Mutating a nanobody against bacterial dihydrofolate reductase

The target is a bacterial dihydrofolate reductase, with this sequence: MKAFKAIAAMSENRVIGAGGKIPWHLPEDFKWFRQVTTGHWLVMGRKTFESIGRPLPGRETAILSRTGFAAPGVHTVPSIEALDTLVGGDSRDVFVAGGAEIYSLLLTRCSDLFLTRVKRLVPGDTYFPPFETNFSLIGTPIETEEFVVEHYQPRPRWIA

The starting binder is a nanobody (VHH) of 124 residues: QVQLQESGGGLVQAGGSLRLSCTTSGRTRSNSIMSWFRQAPGEEREFVGAILWSDGNTYYADSVKGRFTISRDNAKNTFYLQMNSLKTEDTAVYYCAASPGNLWGEEEEDFQYWGQGTQVTVSS

Backbone model:
């Protein structure tokens, strides 16, 4: 099976959304997101796509949804199996871009997690799922006054 | 389906003020973002500032912060860029731009709808 990559931003208190929107403006983080994901697939839920409002240029967009959702310029798949079929023969990376349910479903399929830590406590209603027991920090590609980007990979699993 | 038209450009002395308008036609979404960009001759378009429709928050490039103000008149479907304390380096074609969603950056490709531009020339 093709390994995926997760990309996300969360506050100090793990918020990724509030009222269906991203509760901060960090243009350097969005520039990082664009740089990493351009030329590749984005996988997201319907609500995340509706918040973005359009397919992002230079990326192929897959919406993971059991319902008959359709929009111009996106692929809709009803299951993880259908997603694997859609992207399995493609050489491009597959970035999991949210929301919370999609991260929860697909983090176990990810060989990499790129996680922006926004240096703020933020009120919100949507949170990034627990991941720390399964992933190790391997680098910090970017740090600014407002955020740090962390790069994680899965912890080795050993039976002693 | 969203059309944007700038107006209010012209010639102004350094230290002066000018107000640009961007009139929208068609419906804008409640989570739309209005932005101003500018382009000097031989240079790339650069971000000037933005206003988020949903909460009215404004954001500005460092080069204009404290001198420029973005506002909106909902009754007229018009957005404004108030430019004060103008400098010769503010000389550029100014564009308004809009994004239909709430995920946005400060790059040209982050905005889907664009106006035709209006020239601002600041003389010393």
């Amino acid at each position: 099976m093709k390994a995926f990559k997760a990309i996300a931003a969360m506050s100090e208190n793990r918020v990724i959304g509030a009222g269906g929107k991203i509760p901060w403006h960090l243009p350097e983080d969005f520039k990082w997101f664009r740089q990493v994901t351009t030329g590749h697939w984005l996988v997201m839920g319907r609500k995340t796509f509706e918040s973005i409002g359009r397919p992002l240029p230079g990326r192929e967009t897959a919406i993971l949804s059991r319902t008959g959702f359709a929009a111009p310029g996106v692929h809709t798949v009803p299951s993880i199996e259908a997603l694997d079929t859609l992207v399995g023969g493609d050489s491009r990376d597959v970035f999991v871009a949210g929301g919370a349910e999609i991260y929860s479903l697909l983090l176990t399929r990810c060989s990499d997690l790129f996680l922006t830590r926004v240096k703020r406590l933020v009120p919100g209603d949507t949170y990034f799922p627990p991941f720390e027991t399964n992933f190790s920090l391997i680098g910090t590609p970017i740090e600014t006054e407002e955020f740090v980007v962390e790069h994680y990979q899965p912890r080795p699993r050993w039976i002693a | 389906q969203v059309q944007l038209q700038e107006s209010g450009g012209g010639l102004v002395q350094a230290g002066g003020s000018l107000r640009l308008s961007c009139t929208t036609s068609g419906r804008t979404r409640s989570n739309s973002i209005m932005s101003w960009f500018r382009q000097a001759p031989g240079e790339e378009r650069e971000f000037v500032g933005a206003i988020l429709w949903s909460d009215g928050n404004t954001y500005y490039a460092d080069s204009v912060k404290g001198r420029f103000t973005i506002s909106r008149d909902n009754a007229k479907n018009t957005f404004y860029l108030q430019m004060n304390s103008l400098k010769t380096e503010d000389t550029a074609v100014y564009y308004c731009a809009a994004s239909p969603g709430n995920l946005w950056g400060e790059e040209e490709e982050d905005f889907q709808y664009w106006g035709q531009g209006t020239q601002v020339t600041v003389s010393s």

The site combines basic target residues (K21, K31, R34, R54), hydrophobic ones (I22, F30, F33, I52, L56) and the rings of H25 and P27. The nanobody meets it mostly through CDR3, its third binding loop, with additions from CDR1 and CDR2. Residues are numbered sequentially along each chain, not by an antibody scheme. All structures and outcomes here are predictions from a structural model, plausible but untested by experiment.

Each step mutates the current lead, the best design so far, beginning with the starting nanobody.

Step 1 makes N102S in CDR3, which is predicted to be tolerated. Like asparagine, serine rests against target K21 and hydrogen bonds to target S51, and it adds a bond to the backbone of target I22. Binder E107 meanwhile leaves target R34. With no net gain, the current lead stays.

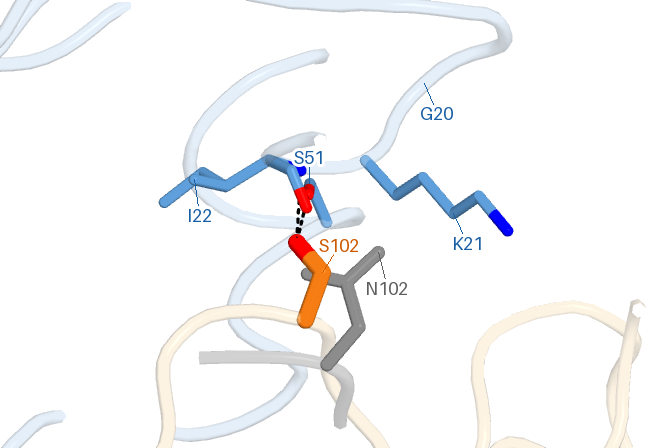
N102S beside target G20, K21, I22 and S51, with the old side chain in gray, the new one in orange and target residues in blue. Only one of the repeated predictions is pictured each time, with dashes for its possible hydrogen bonds; the text counts only contacts that most of the models share.

With W104S in CDR3, step 2, the modelled interface deteriorates sharply. The tryptophan lies against target H25, and without it the nanobody cannot be placed reliably. Its broad ring probably provides an anchoring surface that serine is too small to replace, so W104 stays.

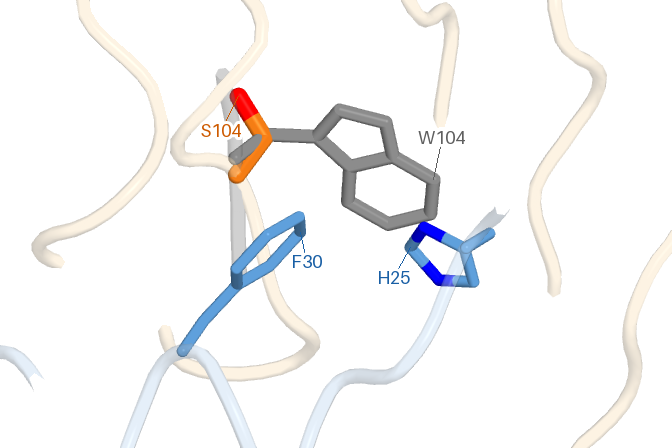
W104S with target H25 and F30.

Step 3, L52E+N102E, is predicted to be advantageous. In CDR2, binder L52 has no stable contact, whereas glutamate forms a salt bridge with target K21. Binder E102 keeps the asparagine's contacts, packs additionally against target I22 and S51, and hydrogen bonds to the I22 backbone. Acidic side chains plausibly suit the lysine's surroundings, though this step cannot divide the credit. Both mutations enter the current lead.

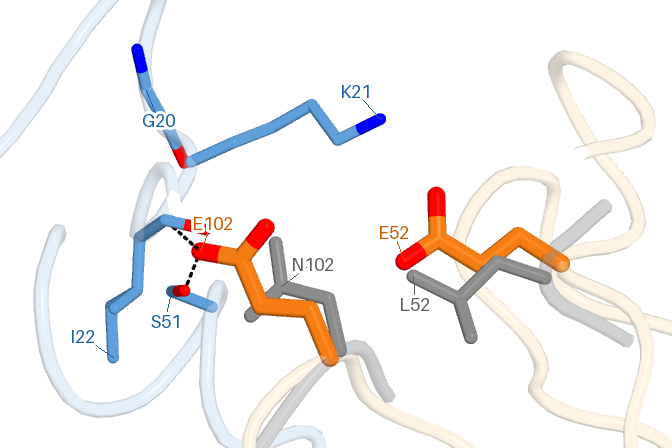
L52E+N102E with target G20, K21, I22 and S51.

Step 4 combines D55K+W104S and is predicted to be severely damaging. No dependable pose emerges, and the pair is discarded. The CDR2 mutation puts a positive charge where binder D55 pairs with target K21, which should be repulsive. However, W104S alone has a similarly large effect, so the cost of D55K is unknown.

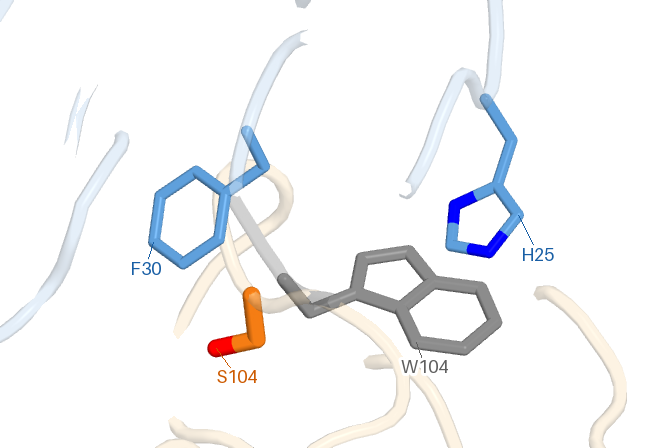
The W104S mutation near target H25 and F30.

E108P, step 5, leaves the modelled interface essentially unchanged. Neither residue at this CDR3 position holds a contact with the target, and the loop appears to accommodate proline's restricted backbone. The current lead keeps E108.

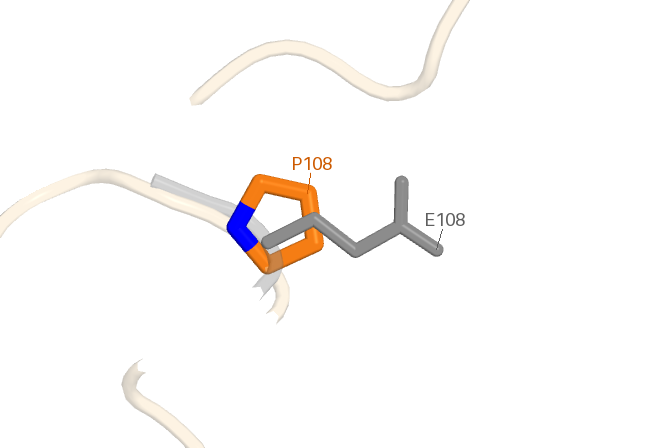
E108P, with no target residue near enough to draw.

In step 6, N31A in CDR1 is predicted to be tolerated. In the current lead, binder N31 hydrogen bonds to the backbone of target S51, and alanine offers nothing in its place. That bond therefore seems dispensable, but removing it brings no benefit and N31 remains.

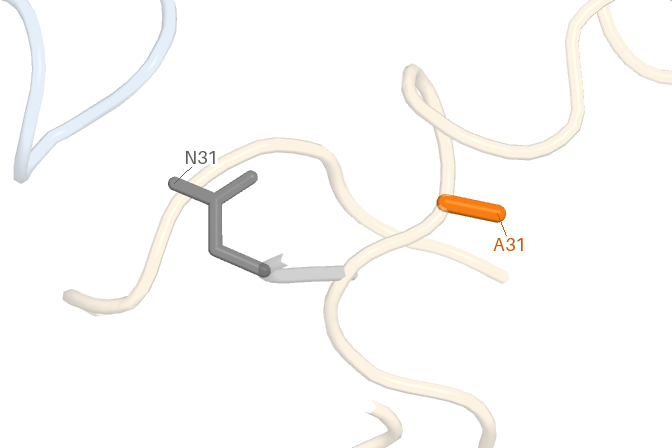
N31A, with the old binder laid onto the new pose and no target residue near enough to draw.

Step 7 introduces G101L in CDR3, and the modelled interface deteriorates. Leucine only grazes target S51, I52 and G53, as glycine does, while neighbouring binder E102 loses its backbone hydrogen bond with target S51. The loop may need glycine's small size or flexibility to bring its backbone close, and G101 is retained.

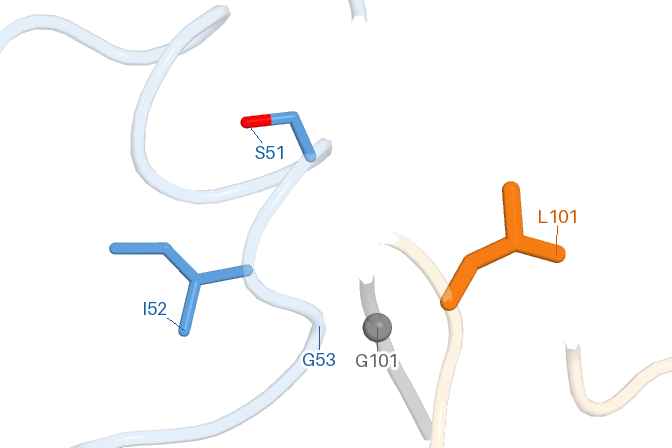
G101L alongside target S51, I52 and G53.

E52I+E102D, step 8, is predicted to be damaging. Isoleucine at binder position 52 gives up the salt bridge to target K21. The shorter D102 still touches K21 and keeps its backbone bond with target S51, but loses its other contacts with S51 and I22. New hydrogen bonds from binder W104 to target H25 and from the binder E109 backbone to target R54 do not compensate. Either mutation could be responsible, and neither is kept.

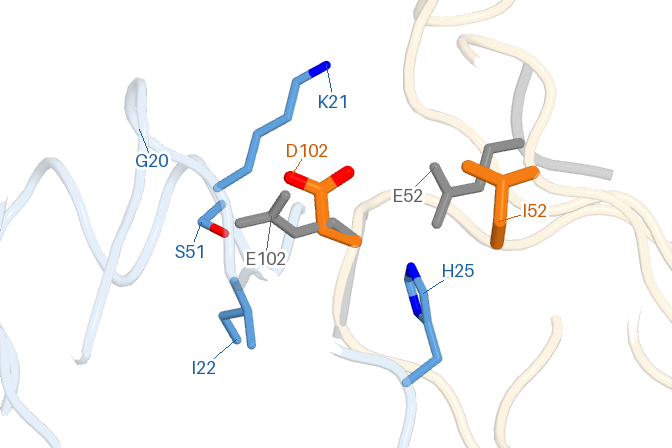
E52I+E102D with target G20, K21, I22, H25 and S51.

Step 9 places D110L in CDR3, and the modelled interface deteriorates. Aspartate sits against target F30, forms a salt bridge with target R34 and bonds through its backbone to target R54. Leucine merely brushes target L56. Binder E107 and E109 pick up salt bridges to target R34 and R59 respectively, yet the variant is still set aside, suggesting that the placement of the charge matters.

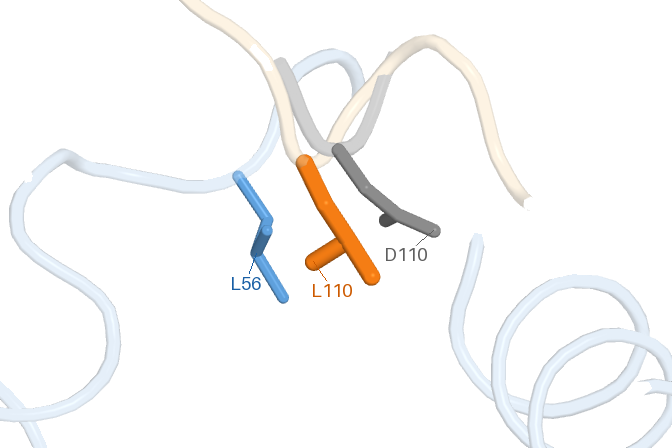
D110L near target L56, with the old binder laid onto the new pose.

In step 10, E52Q+D55M is predicted to be damaging. Both CDR2 acids form salt bridges with target K21, whereas glutamine makes no lasting contact and methionine hardly reaches the lysine. Lost charge pairing is the likely cause, although the individual contributions are unresolved. The acids stay.

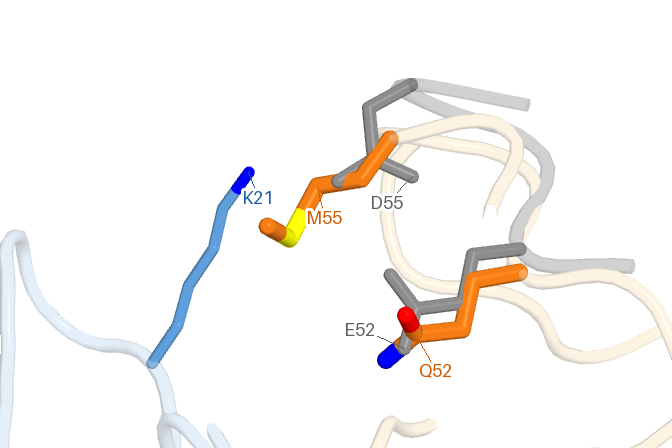
E52Q+D55M with target K21.

Under Y59A+G105D, step 11, the modelled interface deteriorates. Alanine removes the CDR2 tyrosine's packing against target H25. In CDR3, where glycine only skims target H25 and F30, aspartate packs against P27 and F30 and forms a salt bridge with R34. The backbones of binder E102 and L103 also gain bonds to target R54, but binder E106 loses its bond to H25 and binder D110 leaves F30. Weakened contact around H25 may outweigh the gains, and the pair is dropped.

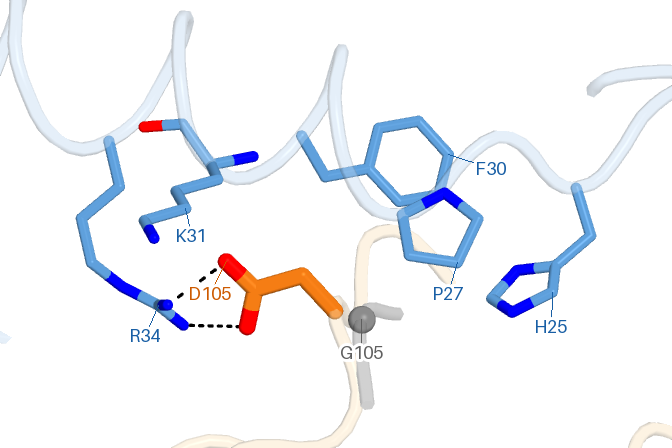
G105D among target H25, P27, F30, K31 and R34.

Step 12 makes E102D alone, and the modelled interface holds about level, so the current lead keeps E102. Aspartate sheds the same contacts with target I22 and S51 as in step 8, while retaining K21 packing and the backbone bond with S51. This points to E52I, alone or in combination, as the source of the damage in that earlier step.

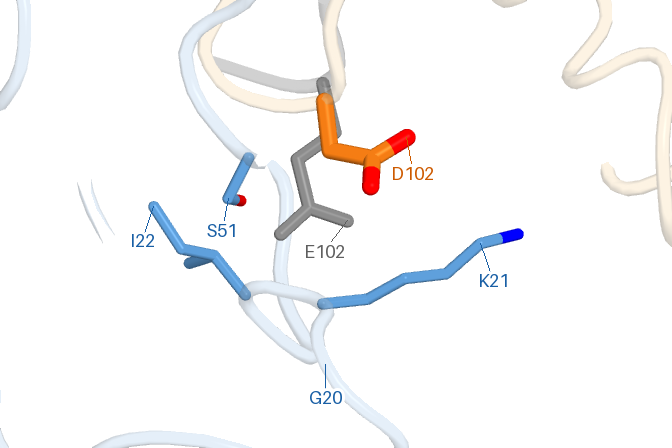
E102D with target G20, K21, I22 and S51.

G101R+D110T, step 13, is predicted to be highly damaging and is not kept. The variant has no trustworthy pose from which to read new contacts. It puts bulk where glycine lies beside target S51 to G53, and removes an acid that pairs with target R34. Steps 7 and 9 suggest that both changes could contribute.

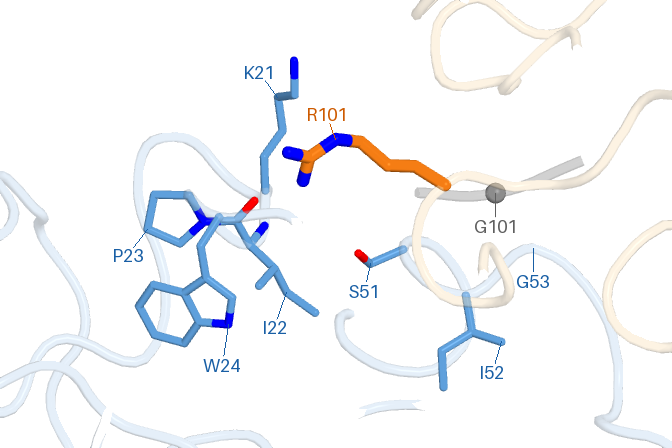
G101R laid onto the earlier design's pose, with target K21, I22, P23, W24, S51, I52 and G53.

Step 14, Q112E in CDR3, is predicted to be tolerated. An acid near target R54 might be expected to form a salt bridge, but glutamate touches it as lightly as glutamine does in the current lead. A backbone hydrogen bond to R54 simply shifts from binder D110 to E109. Q112 stays.

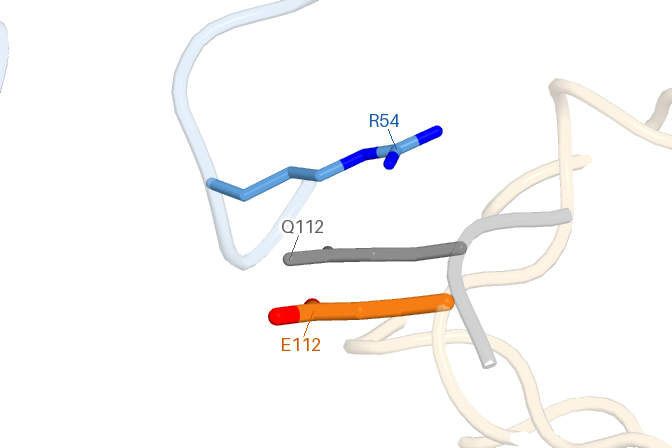
Q112E beside target R54.

With G101E+E109D in step 15, the modelled interface deteriorates greatly. The nanobody has no reliable placement, and the pair is rejected. Shortening binder E109 may disturb its packing and salt bridge with target R34, but that mutation is not isolated. Hydrophobic, basic and acidic replacements of binder G101 have now all appeared in poorer designs, consistent with a need for glycine.

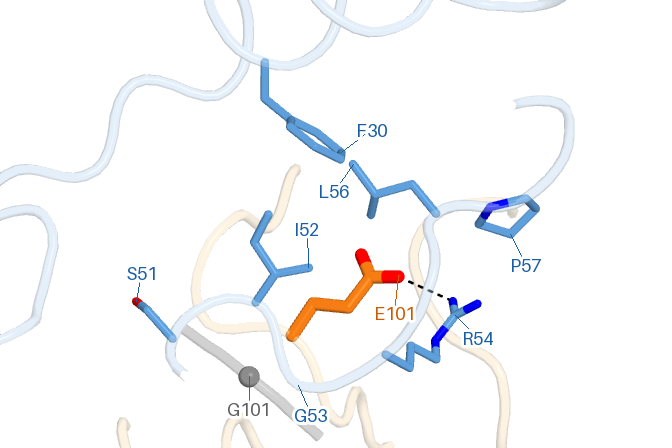
G101E with target F30, S51, I52, G53, R54, L56 and P57.

Step 16 makes T28I in CDR1, and the modelled interface improves. Neither residue has a stable target contact, so local contacts do not explain the result. Further away, binder G101 gains a backbone-to-backbone hydrogen bond with target I52, and the backbone bond to target R54 moves from binder D110 to E109. The effect may be an indirect one on how the loops sit. I28 joins the current lead.

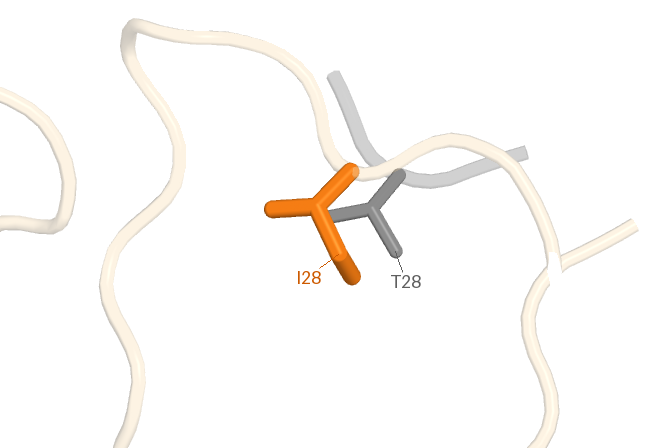
T28I, with no target residue near enough to draw.

S99A in CDR3, step 17, is predicted to be advantageous. Serine has no persistent contact, and alanine only just reaches target R54. Around it, the backbones of binder G101 and E102 gain hydrogen bonds to R54, and binder L103 regains packing against target I22. In exchange, E102 loses hydrogen bonds to the I22 backbone and to S51, though its backbone pairing with S51 survives, and binder E109 loses its bond to R54. Alanine may let the loop settle more closely around this arginine. It is carried into the current lead.

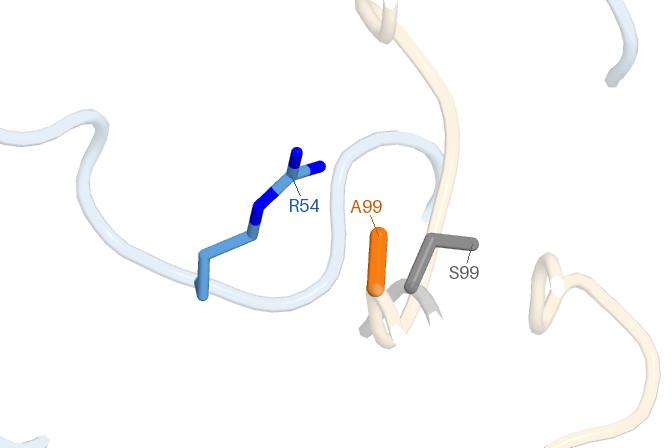
S99A near target R54.

In step 18, P100S in CDR3 is predicted to be damaging. Proline lies against target G53 and R54, and serine trades that packing for a backbone hydrogen bond to R54. Binder E102 gains a backbone bond with target I52, but binder G101 and D110 lose the bonds to R54 that they make in the current lead, and binder L103 leaves target L56. Proline probably supplies both a packing surface and a useful loop shape, and it stays.

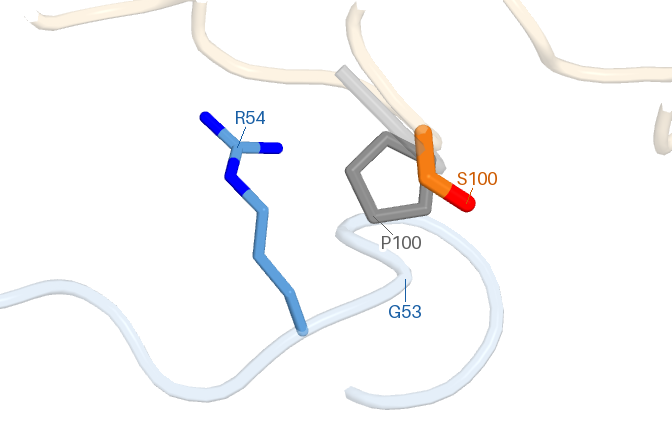
P100S with target G53 and R54.

The best design overall carries T28I+L52E+S99A+N102E. Its modelled interface improves greatly on the starting one, although it is predicted with only moderate confidence.

Its sequence is: QVQLQESGGGLVQAGGSLRLSCTTSGRIRSNSIMSWFRQAPGEEREFVGAIEWSDGNTYYADSVKGRFTISRDNAKNTFYLQMNSLKTEDTAVYYCAAAPGELWGEEEEDFQYWGQGTQVTVSS

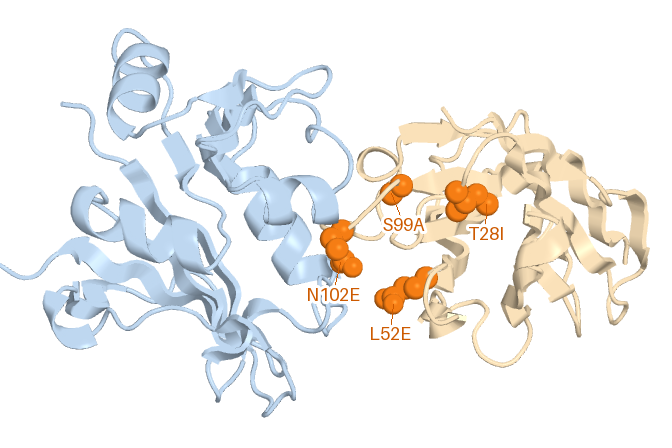
The whole final complex, with the target in pale blue, the binder in pale orange and side chains that differ from the start as orange spheres.

Against this target, the predictions favor acidic side chains placed at particular basic residues. Binder E52 and D55 pair with target K21, binder E109 and D110 with target R34, and binder E107 with target K31. Designs that neutralize the CDR2 pair or D110 fare worse, while an extra acid at binder position 112 adds nothing.

They also favor a large aromatic residue at binder position 104 against target H25, with binder Y59 and E106 alongside. Binder L103 occupies the hydrophobic patch of target I22, F30, F33, I52 and L56, though no step tests it. Just before it, binder A99, P100 and G101 appear to shape a backbone that bonds to target S51, I52 and R54. Binder position 102 accepts several polar side chains, and isoleucine is favored over threonine at position 28 without any stable contact. The changes to avoid, on these predictions, are shrinking W104, adding bulk at G101, exchanging P100 for serine and stripping away the acids that face target K21 and R34.